The target was an HTH DeoR-type domain-containing protein from Chloroflexota, and the sequence used may represent only one domain of it. The site lay along a strand near its C terminus, together with neighbouring strands, helices and loops. The binder was a nanobody (VHH) of 125 residues, numbered sequentially along the chain rather than by an antibody scheme. All structures were predicted, and all binding outcomes were computed from them rather than measured.

Target sequence: MKLTRQSKIRELVEDRGQISVIELNQLLSVSEATIRRDLEELAQMGWIRRAHGGAIKVERAEREPPILMRQQEQSAEKKRIGKTAASMVSKGQTIFLGSGSTVETIVPHIRHVEDLAVITNSVPVINQLAGLSNVEMIVIGGMLRQSELSMVGHIAEMAVREFRADLVFMGMRAIDAEHGFTSDFMPEATTDRAILQIAPHAVVVADHTKFGRVSTMFLAPVTAVRTIITDKALNATIVSELQDKGLAVHLV

Starting nanobody sequence: EVQLQASGGGFVQPGGSLRLSCAASGYISVFNVIGWFRQAPGKEREFVSAIETIGDGTTYYADSVKGRFTISRDNSKNTVYLQMNSLRAEDTATYYCAPSRSANLVSRPSQYDYWGQGTQVTVSS

Modelled complex:
């Protein structure tokens, strides 16, 4: 009965994306206490994630397509996210711009900022800022990850640690309030951990499709950042869970 | 934890102006919204104005202050300002700034995370 009941709960969460304890009580005709215990056990096993008053599904991320393909996906959302993130950039700052198709949408909106220093490991960012007299650029070298057009690995990691920034902007492969930020490539994960430590404020920029997903490599808990900028299509339950962890989630 | 401190209150004659400051100890972008509320003795806390901390900086105003008060922010100083013009006796109150991690229902005090000490504004002839 317990295994059959828990399998049914998993099916309902998978089918609906989210479900409340009250709904499960009505559908399964078992006490709310029993349902809460089942949800805790299923969450501990990684099948679901506990949410306020219920559960939401955890999706395993497929391998992410190359950055050049991703530039055309959710492009309106990414453009709004990038514009909003750019509003945080001020004259005289040093910022880090990471890799990813969402991060690169910041660049058109900061080209005019005076006395701007930009540290980056992203080829698209370098290409967009090269030649601008108002921007001092520090290019992080390393092993080129062809699918992301970014420099990663031990040399990139060592180089990043030599610098400090006022702000870090970075994308994420997969974001889950319970399981944290996760990635599908270990040299990127270790480089990104170093990047997270060079500024007092790291900002994650990601469209809604990155949330509720878990990939192979653990990068950091979501509490490693204080701010996420994403689009309005993000599931309200996920927004609440991130806010409950202390994060500001900006929907644009 | 980023803390907010309200300041800039004082005594002013009717028709006068004051500028209140809400200074943060860190980046205001760790919150979605910074709001101003006021409370006169014996009355409930009343919404005045709010501003979103990043992006275009969407602003919100109570009807009673619209056109007289202007909220703004300076992200380089992590400070939100409330410019109060054409002050009236009914504007007399303690003014509080507070943060919210939600841009929904910005006029409701219950949406705000915490309250610090306020700053007194007194409008009297």
């Amino acid at each position: 009965m317990k295994l059959t009941r828990q399998s049914k709960i998993r099916e309902l969460v998978e089918d609906r994306g989210q479900i409340s304890v009250i709904e499960l009580n009505q559908l399964l005709s078992v006490s709310e206490a029993t349902i809460r215990r089942d949800l805790e056990e299923l969450a501990q096993m990684g099948w679901i994630r506990r949410a306020h008053g219920g559960a939401i599904k955890v999706e395993r991320a497929e391998r992410e397509p190359p950055i050049l393909m991703r530039q055309q996906e959710q492009s309106a959302e990414k453009k709004r996210i990038g514009k909003t993130a750019a509003s945080m950039v001020s004259k005289g700052q040093t910022i880090f711009l990471g890799s990813g198709s969402t991060v690169e949408t910041i660049v058109p909106h900061i080209r005019h900022v005076e006395d701007l220093a930009v540290i980056t490991n992203s080829v698209p960012v370098i290409n967009q800022l090269a030649g601008l007299s108002n921007v001092e650029m520090i290019v992080i070298g390393g092993m080129l990850r062809q699918s992301e057009l970014s420099m990663v690995g031990h040399i990139a990691e060592m180089a990043v640690r030599e610098f400090r920034a006022d702000l870090v902007f970075m994308g994420m492969r997969a974001i889950d309030a319970e399981h944290g930020f996760t990635s599908d490539f270990m040299p990127e994960a270790t480089t990104d951990r170093a990047i997270l430590q060079i500024a007092p404020h790291a900002v994650v920029v990601a469209d809604h499709t990155k949330f509720g997903r878990v990939s192979t490599m653990f990068l950091a808990p979501v509490t490693a950042v204080r701010t996420i900028i994403t689009d309005k299509a993000l599931n309200a339950t996920i927004v609440s869970e991130l806010q409950d962890k202390g994060l500001a989630v900006h929907l644009v | 934890e980023v803390q907010l401190q309200a300041s800039g209150g004082g005594f002013v004659q009717p028709g006068g102006s004051l500028r209140l400051s809400c200074a943060a100890s860190g980046y205001i972008s760790v919150f979605n919204v910074i709001g101003w509320f006021r409370q006169a003795p014996g009355k409930e806390r009343e919404f005045v104005s709010a501003i979103e901390t990043i992006g275009d900086g969407t602003t919100y105003y109570a009807d009673s202050v619209k056109g007289r008060f202007t909220i703004s922010r300076d992200n380089s100083k992590n400070t939100v300002y409330l410019q109060m013009n054409s002050l009236r006796a009914e504007d007399t109150a303690t003014y509080y700034c507070a943060p919210s991690r939600s841009a929904n229902l910005v006029s409701r005090p219950s949406q705000y995370d915490y309250w610090g000490q306020g700053t007194q504004v007194t409008v009297s002839s």

In the starting model, CDR1 residue Y27 lay against target L167 and H201 and hydrogen-bonded to the target backbone at D166. Binder S29 rested on target M88 and made a backbone hydrogen bond to T227, while binder V30 met target H201 and R226. Binder N32 bonded to the backbone of target V249 and lay against H250. In CDR2, I54 sat among target T84, M88, I229 and H250, and the G55 backbone bonded to target S87. CDR3 contributed R101, which engaged target Q243 and G246.

Each step applied mutations to the best nanobody so far, termed the baseline, and was judged against it.

Due to S29G/I54L, the predicted interaction was undermined. The variant could not be placed on the target with confidence, so its new contacts were unknown. Glycine removed the CDR1 side chain that had rested on target M88 and made the loop more flexible. Leucine kept the size of isoleucine but moved its branch point, which may have spoiled the fit between target M88 and I229. Either could have been responsible, and the starting design remained the baseline.

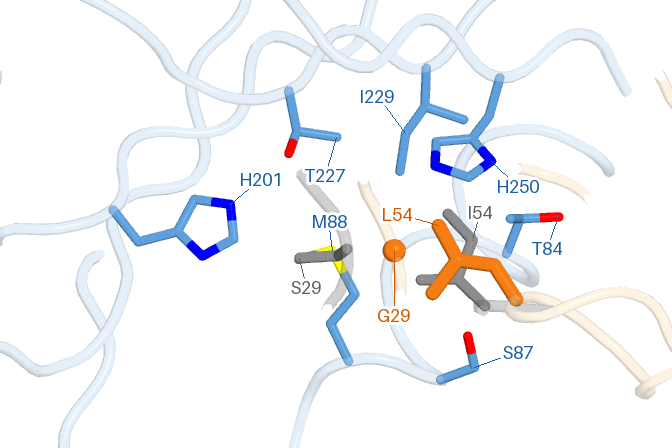
S29G/I54L is shown near target M88, T227, I229 and H250, with old side chains in gray, new ones in orange and target residues in blue. In every panel, a dashed line is a polar contact in that particular model; the text follows the consensus of the predictions, so the two can differ.

With F31Y/G55Y, the complex was expected to form far less readily. Binder F31 had only grazed target A248 and H250, and tyrosine added just a hydroxyl to it. The CDR2 change was much larger, putting a bulky ring where glycine had brought its backbone up to target S87. Crowding there was a plausible cause, although no reliable model of the complex emerged to confirm it. The pair was discarded.

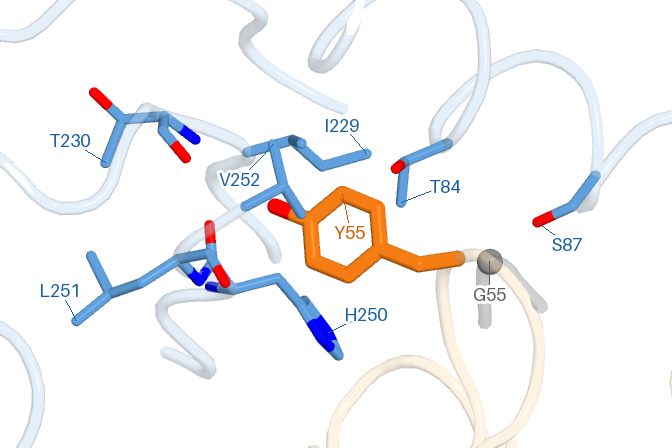
G55Y, laid onto the earlier design's pose, is shown near target T84, S87, I229 and H250.

The predicted binding outcome for Y27L/I54M, relative to the baseline, was a large loss. Leucine could not reproduce the hydrogen bond from Y27 to target D166. Methionine replaced a compact, branched side chain with a longer, flexible one in the patch formed by target T84, M88, I229 and H250. The variant's position on the target was uncertain and the two effects were inseparable, so neither mutation was kept.

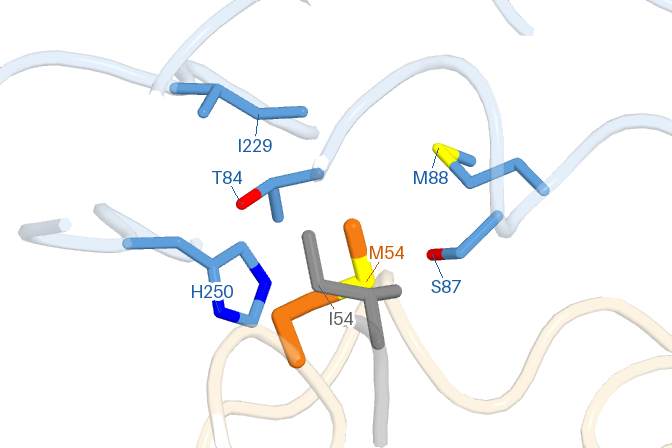
I54M is shown with target T84, S87, M88, I229 and H250.

For Y27Q/N32S, the model expected binding to fall sharply. Both CDR1 residues had hydrogen-bonded to the target backbone, Y27 at D166 and N32 at V249. Their replacements were still polar but had different reach. With no dependable arrangement of the two proteins, the earlier contacts could not show which change mattered, and the baseline stood.

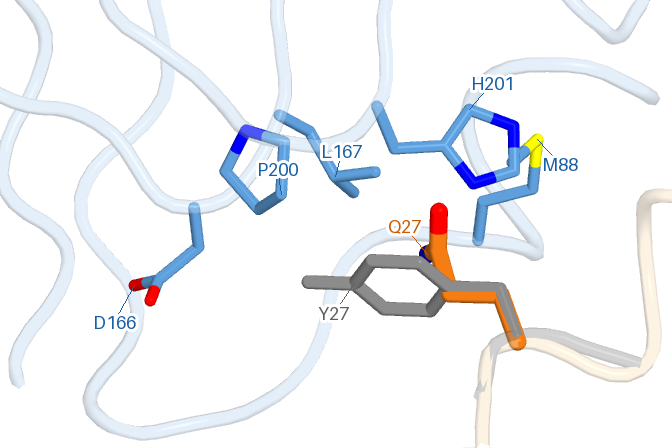
Y27Q, laid onto the earlier design's pose, is shown near target D166, L167 and H201.

Introducing A103S/V106T into the binder raised its predicted affinity for the target. Neither CDR3 residue had made a consistent contact before. S103 now hydrogen-bonded to target Q243 and lay against L251, whereas T106 still had no regular partner. A small hydroxyl-bearing side chain appeared well suited to reaching the glutamine amide without crowding the nearby leucine, although its effect was not tested apart from V106T. The double mutant became the baseline.

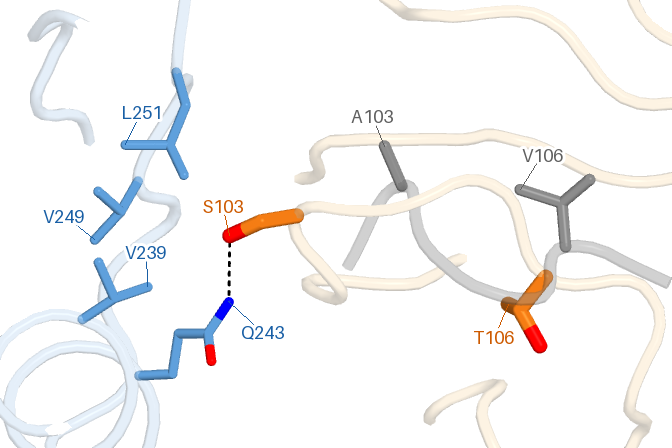
A103S/V106T is shown with target V239, Q243, V249 and L251.

Due to S29F/N32E, the modelled interaction was severely weakened, and no convincing complex was obtained. Binder S29 had rested on target M88, with its backbone now bonded to both T227 and H250, so a phenyl ring probably had too little room. Glutamate at position 32 brought extra length and a negative charge to the backbone of target V249, without the hydrogen-bond donor of asparagine. Both mutations were dropped.

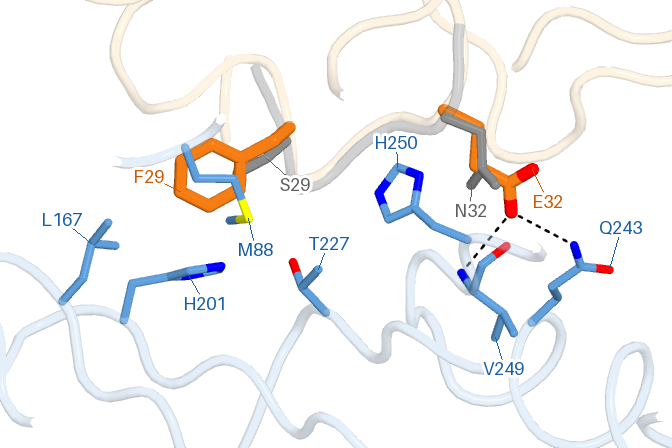
S29F/N32E is shown with target M88, T227, V249 and H250.

A binder carrying N32S/S103W was predicted to form its complex much less readily. Serine shortened the side chain that had reached target V249, while tryptophan put the largest side chain where a small hydroxyl had met target Q243 beside L251. A clash in CDR3 was a reasonable inference, but the variant's placement was too doubtful to establish it. The baseline was retained.

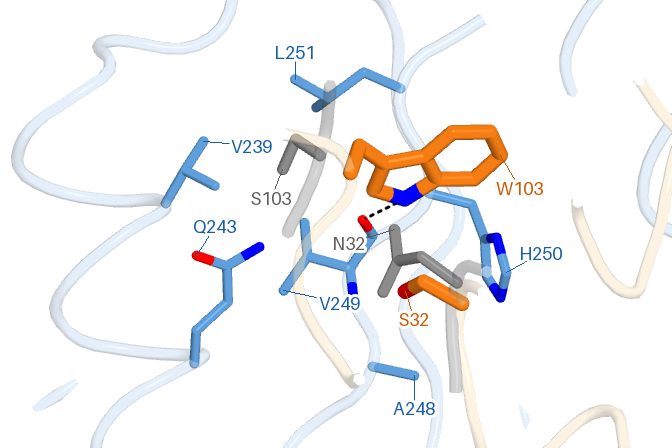
N32S/S103W is shown with target Q243, V249, H250 and L251.

Against the baseline, the computed binding outcome for Y27K/F31L was a heavy loss. Lysine placed a long, charged chain where tyrosine had lain on target L167 and H201. Leucine removed an aromatic ring that had scarcely met target A248 and H250, but which may have supported the shape of CDR1. No trustworthy model distinguished these possibilities, and the pair was set aside.

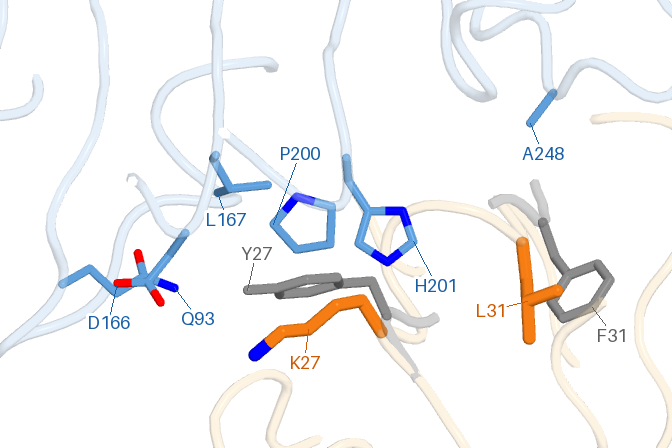
Y27K/F31L, laid onto the earlier design's pose, is shown with target D166, L167, H201 and A248.

For V30A/N32Y, binding was expected to drop steeply. Alanine trimmed the nonpolar surface that V30 had presented to target R226. Tyrosine replaced a compact amide with a ring that may have been too large for the space beside target V249 and H250. The variant lacked a well-defined binding position, and neither mutation was carried forward.

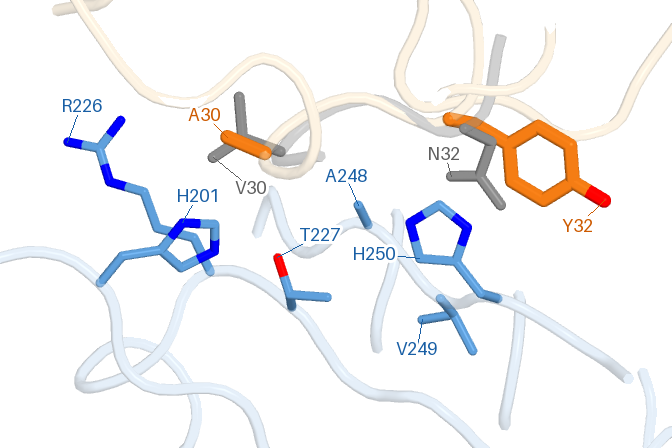
V30A/N32Y is shown with target R226, T227, V249 and H250.

Introducing S29N/S103K greatly lowered the predicted affinity. Both serines had occupied close quarters, S29 at target M88 and T227, and S103 at target Q243 and L251. Asparagine and lysine could also form hydrogen bonds, which suggested that size or charge was the obstacle in at least one place. The new contacts could not be resolved, and the baseline kept both serines.

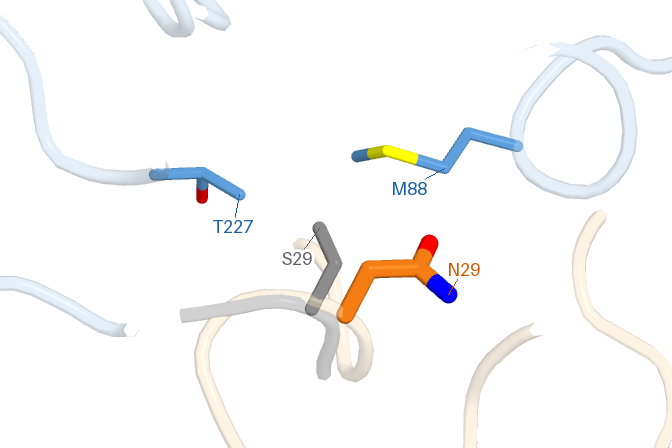
S29N is shown with target M88 and T227.

Due to Y27N/I28L, the predicted interaction was reinforced. N27 still lay against target H201 but gave up the tyrosine's contacts with D166 and L167, and position 28 had no consistent target contact before or after. Nearby, binder S29 gained packing and a side-chain hydrogen bond with target T227, while binder S103 lost its bond to target Q243. The pair may therefore have let CDR1 settle more closely around S29, and the tyrosine contacts were evidently dispensable in this setting. This variant became the baseline.

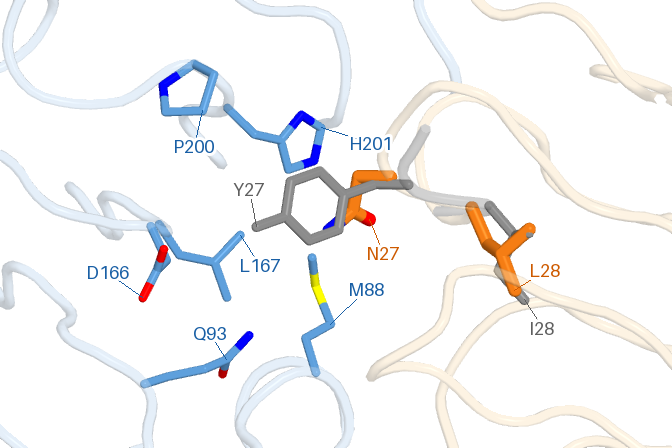
Y27N/I28L is shown with target M88, D166, L167 and H201.

With N27S/N32Q, the complex was expected to assemble far less readily. Serine offered less surface to target H201. Glutamine kept the amide of N32 but added a methylene group, possibly overshooting the backbone of target V249. Both explanations remained tentative because the model found no assured placement, and the pair was rejected.

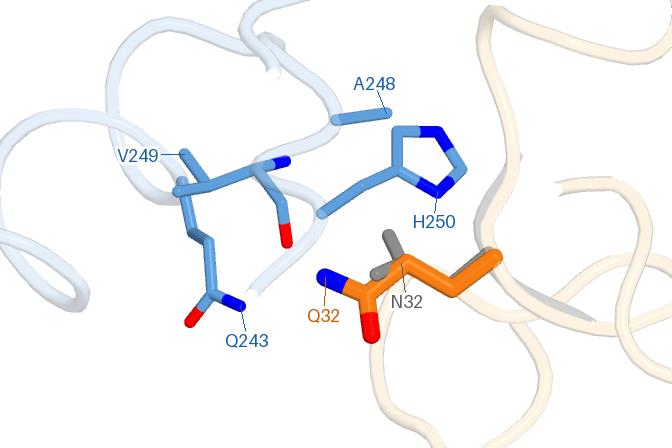
N32Q, laid onto the earlier design's pose, is shown with target Q243, A248, V249 and H250.

The modelled binding outcome for S29R/I54V, compared with the baseline, was a large loss. By this stage binder S29 lay against target M88 and T227, bonded to H201 and T227 through its side chain, and bonded to T227 and H250 through its backbone. Arginine was unlikely to fit so close a network. Valine removed a carbon from the side chain filling the patch at target M88 and I229. No credible complex was available to apportion the loss, and the baseline was unchanged.

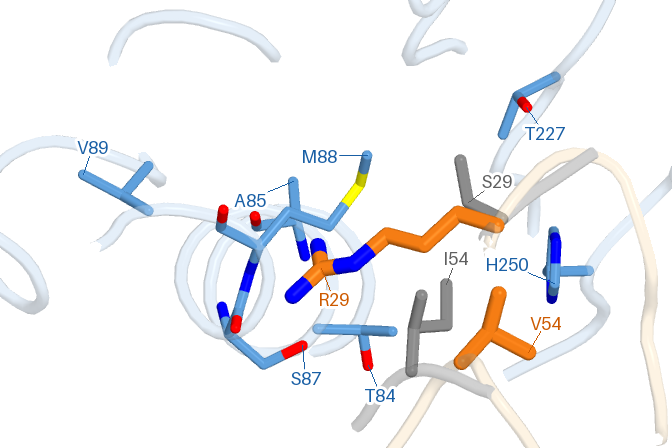
S29R/I54V, laid onto the earlier design's pose, is shown with target T84, M88, T227 and H250.

For F31Y/G57A, the model expected binding to rise. Y31 only brushed target A248 and H250, as phenylalanine had, and CDR2 position 57 remained without a steady partner. Elsewhere, binder R101 gained packing against target G246 and A248. The mutated residues' own contacts did not explain the gain, which may have reflected a shift or stiffening of the loops. Tolerance of Y31 here also pointed to G55Y as the likelier problem in the earlier F31Y/G55Y pair. Both mutations entered the baseline.

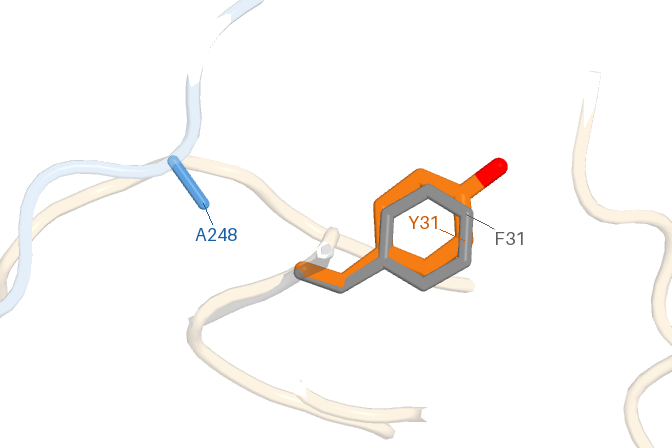
F31Y is shown with target A248.

Introducing N32S/E52K left the predicted affinity about the same. S32 no longer bonded to the backbone of target V249 and made only glancing contact with A248, V249 and H250. In CDR2, K52 just reached target L251, where E52 had made no regular contact. Binder S103 gained packing on target L251, but framework residue N75 lost a bond to the backbone of target S87, and binder R101 lost its packing on target A248. The N32 hydrogen bond was thus not essential in this background, so the earlier losses involving N32S could not be assigned to that mutation alone. The baseline was kept.

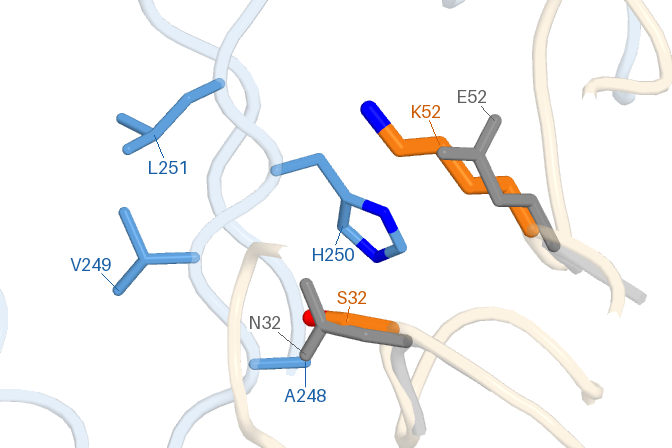
N32S/E52K is shown with target A248, V249, H250 and L251.

The best design overall carried Y27N/I28L/F31Y/G57A/A103S/V106T. It was predicted to bind far better than the starting nanobody, although its modelled interface was only moderately confident. In that model, the bond from binder S103 to target Q243 was present again.

Final nanobody sequence: EVQLQASGGGFVQPGGSLRLSCAASGNLSVYNVIGWFRQAPGKEREFVSAIETIGDATTYYADSVKGRFTISRDNSKNTVYLQMNSLRAEDTATYYCAPSRSSNLTSRPSQYDYWGQGTQVTVSS

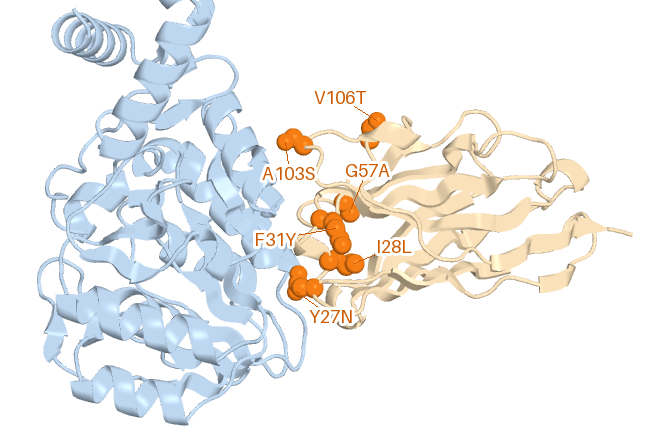
The whole final complex is shown with the target in pale blue, the binder in pale orange and side chains that differ from the start as orange spheres.

Taken together, the predictions favored small polar side chains against this target, set beside a closely fitted hydrophobic contact. Serine at binder position 29 carried a hydrogen-bond network with target H201, T227 and H250, and isoleucine at 54 filled the patch of target T84, M88, I229 and H250. Every variant that replaced either was predicted to be worse. In support, binder N27 lay on target H201, V30 on R226, and the G55 backbone and N75 bonded to target S87. Position 32 suited a short polar residue facing target V249, either asparagine or, alongside E52K, serine. In CDR3, the models favored R101 against target Q243, G246 and A248, and serine at 103 beside target Q243.

The predictions argued against larger or charged side chains at binder positions 29, 32 and 103, a bulky ring at 55, and even conservative replacements at 54. Because mutations always came in pairs, these preferences were inferences rather than isolated effects. Each predicted gain kept S29, N32, I54 and G55 intact and made modest changes around them.